An arginine in a loop of the target meets the binder in two ways, through hydrogen bonds to the binder's backbone and through contact with two of its phenylalanines. The target is an EFTu/EF1A C-terminal domain-containing protein from Actinomycetes, and the binder is an 86-residue helical minibinder.

Target sequence: MRRSAAWCHWRAYETRHGVIRAELSLPEDSPRRMPVPGAGVLRPVWDVGHRTSTGDTAFAIASLWVEGRDALEPGGHATIRLAPLTPSLWARLRPGQRFTMHERRPVAGTATVLEVRPAAVDCTGKHLAGE

Starting binder: MSADDKFGVKIFKQFLHFLEEQIEDSGDKETLKEFRKFVSQLKDLEILAKLAKANSKEIEHFLTGPMSHEESKALFRKVLREYKKQ

Modelled complex:
């Protein structure tokens, strides 16, 4: 069985960043009118429950893959995998917890956590003082 | 700083981390060393907010589409040039 270079890179990437597996639902009237591409090119902002010291939403970025599909259409739902850019921002998420995908500010979709695999090494937060 | 500026800085820091990984994955060790030196000097929140605003279209592109190693290096060079003007 041949393994592609993309598959090997994905495993190393998951180890570095962790993985959040979730069920994403897009409402039929989502402000996102384009399908969600399944191949990891989209890096949406997410509200994972963090608030700034002034009470504003502290959005976190994660790369998004759709399991078993090329895309997810508005009005649909699918299992997704997320690779957090800054894993420490996602550390509070637990299975069953809901969080939201945003098209800039408005909610574009709602996700429910299925599984959390923490990052093996948190290298993301160290570049700019971490906090 | 405004709440929008603070939000922009947080997104920009995550964007910078993405650029570092792209440069590292490209195998370009010289550029990576230069990038890390630049980031180590980048402490002032007002400068970070200005850079985030100046690169808002580039950040939007990063959020919504593929980005090659070469595009990532070009973006680093743009950000660095803008920083040197501060």

That arginine is Arg43, part of a site that the binder engages with helix 1, helix 3 and the loop that follows. All structures and outcomes here are computed, not measured. Each mutant is built on, and compared with, the best design so far, called the template.

What happens with methionine in place of Thr64 and histidine in place of Gly65?

Prediction: This mutant is predicted to bind better and becomes the template. At the end of helix 3, Met64 rests against target Leu42 as threonine did, and His65 keeps glycine's backbone hydrogen bond to target Arg43. These unchanged contacts do not reveal which substitution helps.

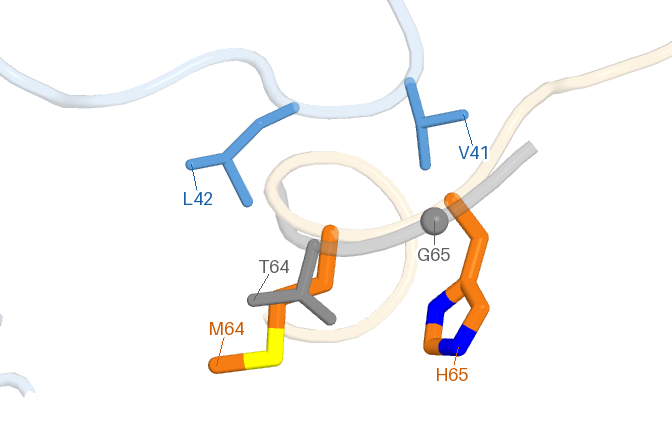
Met64 and His65 near target Val41 and Leu42, with old side chains gray, new ones orange and target residues blue. Each close-up shows one of several predicted models, with close polar atoms joined by dashes; some don't hold up in repeat predictions, and the text doesn't count them.

How does tryptophan fare in place of Met67, in the loop after helix 3?

Prediction: It is predicted to bind far worse. Either side chain only grazes target Arg43, but binder Glu21 loses its packing against target Arg16, so the bulky ring may act indirectly.

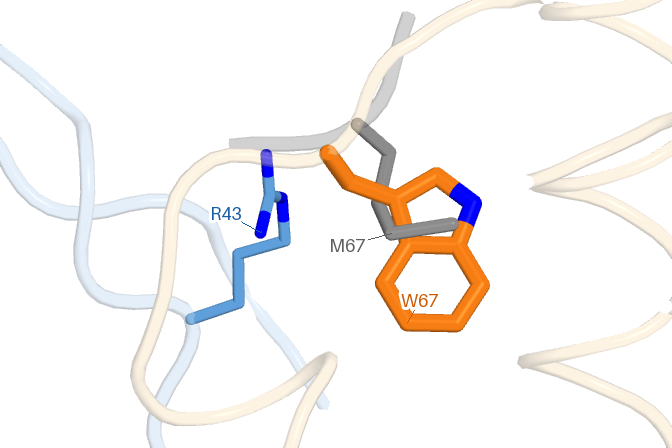
Tryptophan in place of Met67, beside target Arg43.

What about aspartate in place of Glu60, on helix 3?

Prediction: Better binding is predicted, and Asp60 joins the template. Glutamate had no stable partner on the target, whereas aspartate forms a salt bridge with Arg104. The shorter side chain probably positions the same charge more suitably.

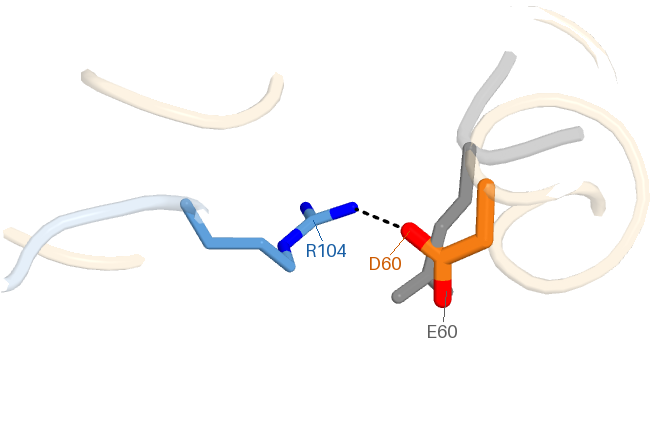
Aspartate in place of Glu60, with target Arg104.

What if threonine returns in place of Met64?

Prediction: The mutant is predicted to bind about as well, and the template keeps Met64. Both residues lie against target Leu42, and their equivalence suggests that the earlier gain owed more to His65.

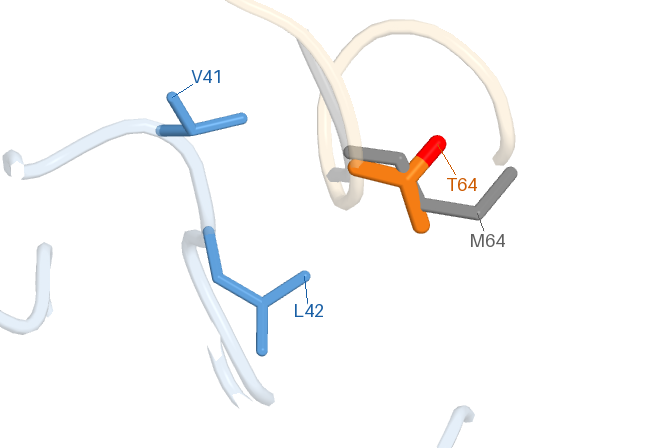
Threonine in place of Met64, near target Val41 and Leu42.

On helix 1, what comes of serine in place of Lys10 and tryptophan in place of Gln14?

Prediction: The pair is predicted to bind far worse. Ser10 gives up lysine's contact with target Thr57 and only brushes Phe59. Gln14 hydrogen-bonded to the target backbone at Phe59 and Ile61; Trp14 keeps only the first bond and trades contact with target Ala60 for Thr86. Either serine's short reach or tryptophan's bulk could be responsible.

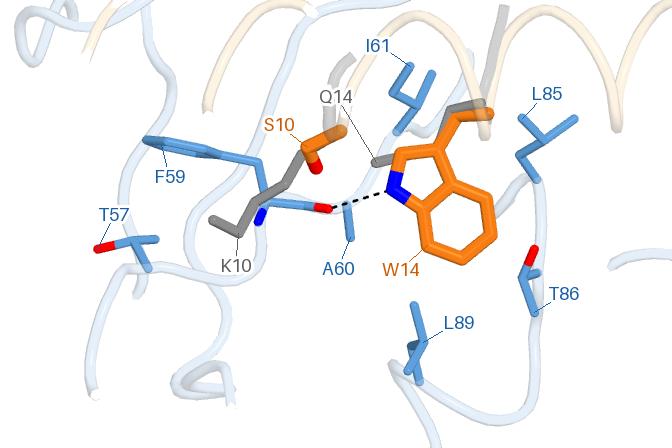
Ser10 and Trp14, with target Thr57, Phe59, Ile61 and Thr86.

How does helix 3 respond to methionine in place of Phe62?

Prediction: Binding is predicted to be far worse, and the complex cannot be modelled reliably. Phe62 lay against target Arg43, Ile61 and Leu85 while its backbone hydrogen-bonded to Arg43. A flexible methionine probably cannot fill that space as a broad, rigid ring does.

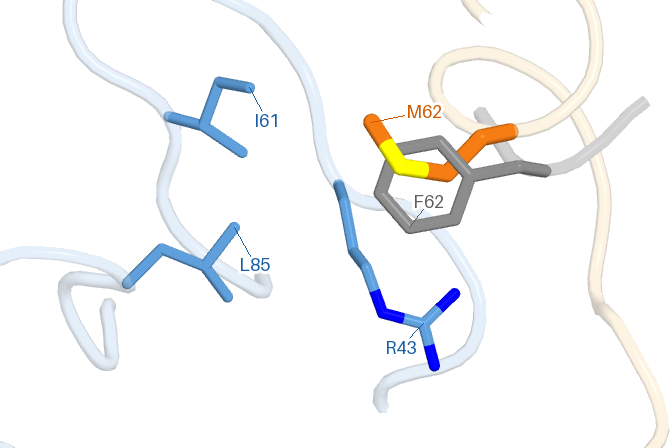
Methionine in place of Phe62, among target Arg43, Ile61 and Leu85.

What follows from methionine in place of Leu48, together with threonine in place of Met64?

Prediction: This combination is predicted to bind far worse. Thr64 still touches target Leu42 and made little difference alone, which implicates Met48. Neither residue at that helix 3 position holds a contact with the target, so the cause may lie in the binder's own fold.

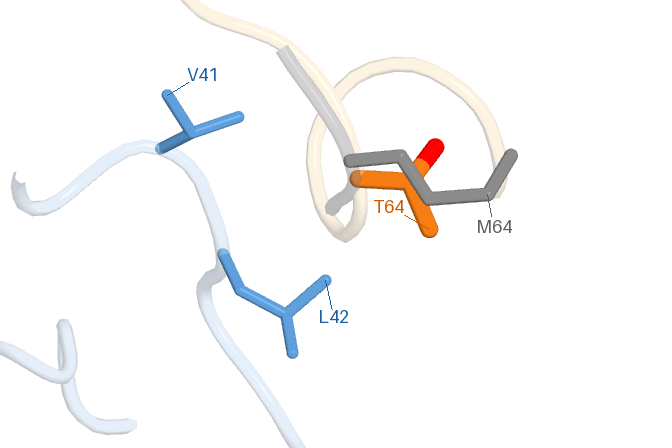
Threonine in place of Met64, beside target Val41 and Leu42.

What if helix 1 carries valine in place of Gln14 and arginine in place of Phe18?

Prediction: The mutant is predicted to bind far worse, with no dependable placement on the target. Valine cannot make glutamine's side-chain hydrogen bonds, and arginine brings positive charge to where Phe18 leaned on target Arg43 and Leu85. Repulsion is plausible, but the two effects cannot be separated.

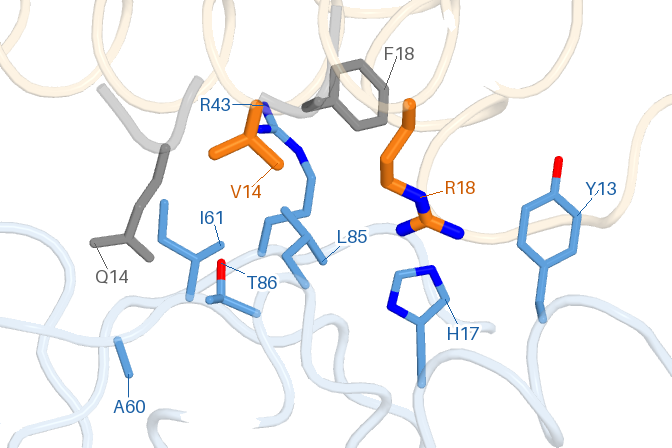
Val14 and Arg18, with target Arg43, Ala60, Ile61 and Leu85.

And tyrosine in place of Ile11, on the same helix?

Prediction: Far worse binding is predicted, and the binder's position becomes uncertain. Ile11 nestled against Val45 and Ile61 on the target's strands, a nonpolar patch that may have no room for a large ring with a polar tip.

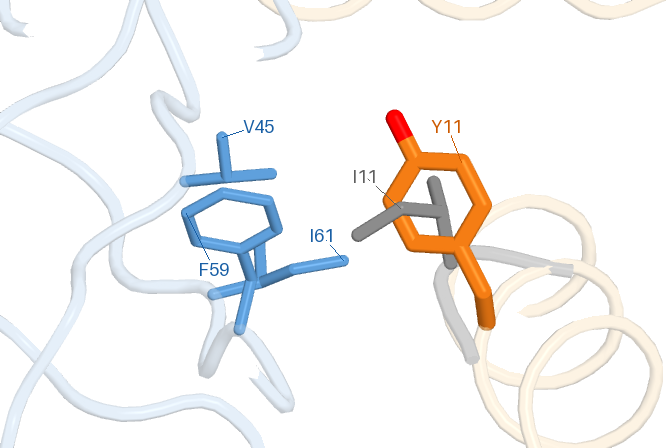
Tyrosine in place of Ile11, near target Val45, Phe59 and Ile61.

What is the effect of asparagine in place of Asp25, farther along helix 1?

Prediction: Predicted binding hardly changes, and Asp25 stays. Its salt bridge with target Arg16 dwindles to a glancing contact in the mutant. That bridge seems dispensable, perhaps because binder Glu21 also pairs with this arginine.

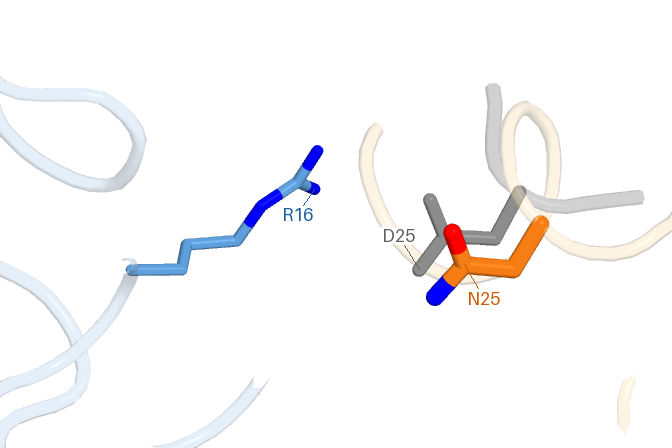
Asparagine in place of Asp25, with target Arg16.

How do leucine in place of the binder's His17 and isoleucine in place of Met64 perform?

Prediction: Together they are predicted to bind much like the template, and neither is kept. On helix 1, His17 only skimmed target Leu85 and Thr86, while Leu17 settles against target His127. Ile64 preserves the contact with target Leu42. A new contact need not bring a net gain.

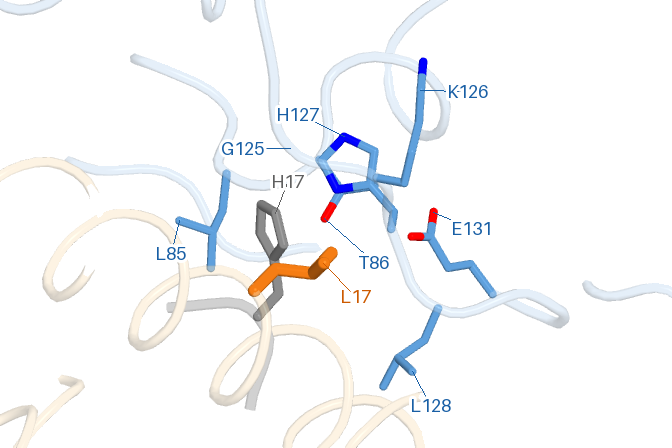
Leucine in place of binder His17, near target Leu85, Thr86 and His127.

What happens with serine in place of Leu16, on helix 1, and leucine in place of Arg36, on helix 2?

Prediction: This mutant is predicted to bind far worse. Neither position steadily touches the target before or after, so the contacts offer no explanation. Losing a helix-favoring, nonpolar leucine might loosen the binder's fold.

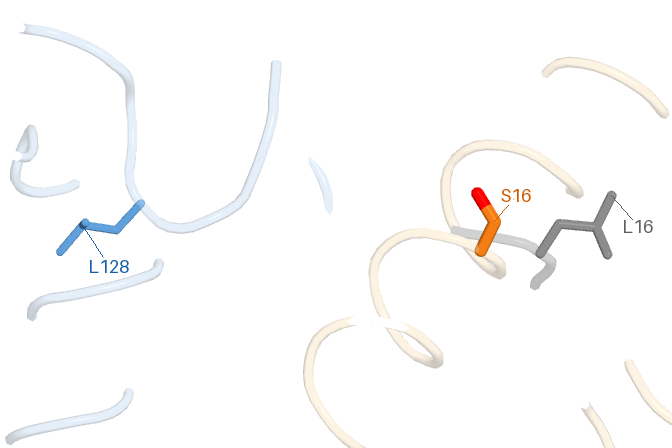
Serine in place of Leu16, with target Leu128.

What about tyrosine in place of Leu63 and leucine in place of His65, where helix 3 ends?

Prediction: The pair is predicted to bind far worse and yields no trustworthy model of the complex. Both original residues hydrogen-bonded through their backbones to target Arg43, and Leu63 also fitted against target Val45 and Ile61. Tyrosine may crowd that patch, though Leu65 could contribute too.

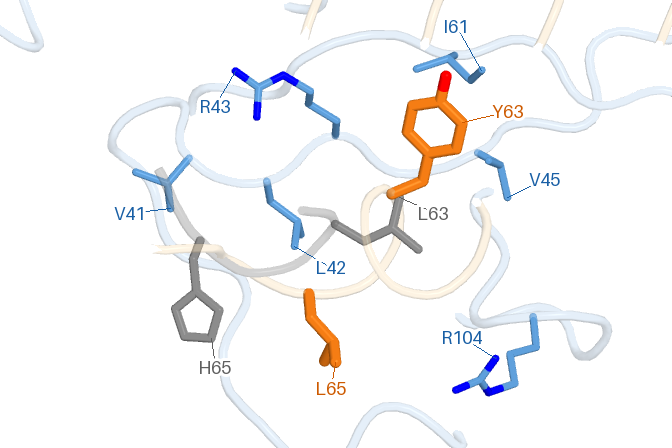
Tyr63 and Leu65, with target Val41, Arg43, Val45 and Ile61.

Where does valine in place of Gln14 lead when paired with isoleucine in place of Met64?

Prediction: Binding is predicted to be far worse, with the bound arrangement left in doubt. Ile64 was tolerated in an earlier mutant, so suspicion falls on Val14. Short and branched close to the backbone, valine may forfeit glutamine's bonds to target Phe59 and Ile61 without reaching far enough to pack instead.

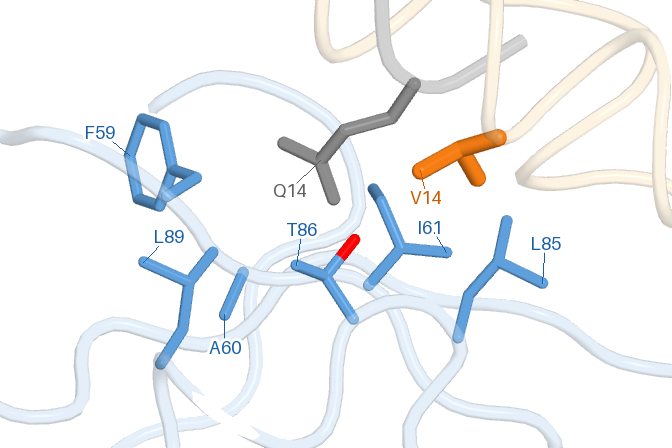
Valine in place of Gln14, near target Phe59, Ala60 and Ile61.

What does glutamine do in place of Lys10?

Prediction: It is predicted to bind better, and Gln10 enters the template. Where lysine simply rested on target Thr57, glutamine hydrogen-bonds to the backbone of Thr57 and Phe59 and touches Ala58. Its amide, both donor and acceptor, appears well suited to this target loop, even though binder Gln14 loses contact with target Ala60 and Leu89.

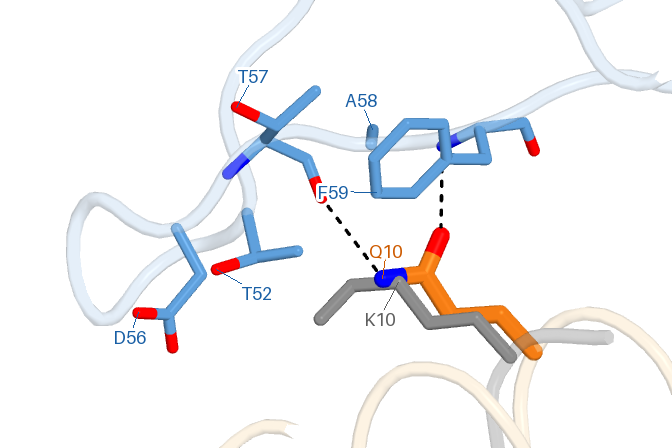
Glutamine in place of Lys10, with target Thr57, Ala58 and Phe59.

How does leucine fare in place of Gln14?

Prediction: The mutant is predicted to bind about equally well, so Gln14 remains. Leucine loses both hydrogen bonds but keeps contact with target Ile61 and adds Ala60 and Leu85. Binder Ile11 and Leu63 meanwhile lose some packing on the target's strands. The new nonpolar contacts may offset these losses.

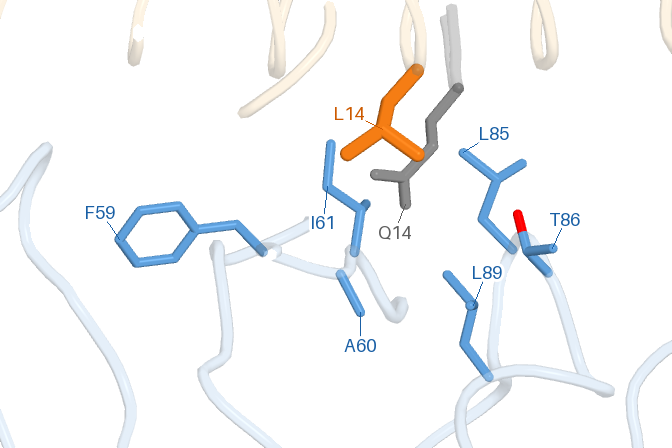
Leucine in place of Gln14, among target Ala60, Ile61 and Leu85.

What results from asparagine in place of Gln10 and glutamine in place of Ile11?

Prediction: This pair is predicted to bind far worse. The shorter Asn10 keeps only the hydrogen bond to target Phe59, and polar Gln11 scarcely reaches target Val45 and Ile61. Elsewhere, binder Phe7 loses target Val45, and target Leu85 contacts binder Phe62 instead of binder His17. Both substitutions may contribute.

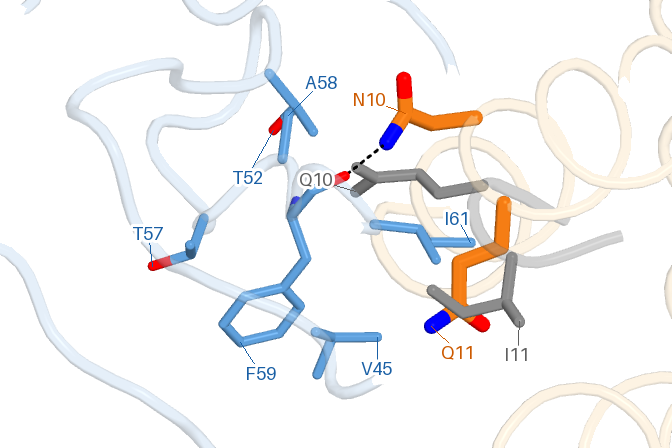
Asn10 and Gln11, with target Val45, Thr57, Phe59 and Ile61.

The best design carries Gln10, Asp60, Met64 and His65. It is predicted to bind far better than the starting binder, and its interface is modelled with confidence.

Final binder: MSADDKFGVQIFKQFLHFLEEQIEDSGDKETLKEFRKFVSQLKDLEILAKLAKANSKEIDHFLMHPMSHEESKALFRKVLREYKKQ

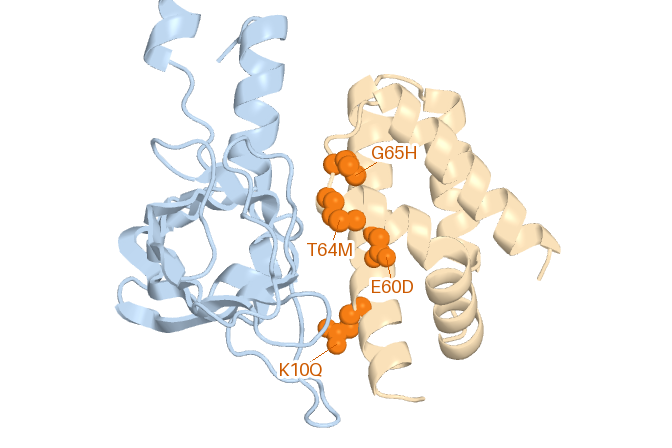
The final complex, with the target pale blue, the binder pale orange and side chains that differ from the start as orange spheres.

The predictions favor a binder with a closely fitted nonpolar center: aliphatic Ile11 and Leu63 against target Val45 and Ile61, and aromatic Phe18 and Phe62 against target Arg43, which also hydrogen-bonds to the binder's backbone at positions 62, 63 and 65. Around that center, they favor glutamine at position 10 to meet the target's loop backbone and aspartate at 60 to pair with target Arg104. Position 14 accepts hydrogen-bonding glutamine or nonpolar leucine, histidine appears useful at 65, and positions 25 and 64 allow some latitude.

They disfavor methionine at 62, tyrosine at 11 and tryptophan at 67. Paired substitutions also caution against valine or tryptophan at 14, glutamine at 11, arginine at 18 and tyrosine at 63. Even residues with no steady target contact, such as binder Leu48, deserve care, since they may support the fold that presents this surface.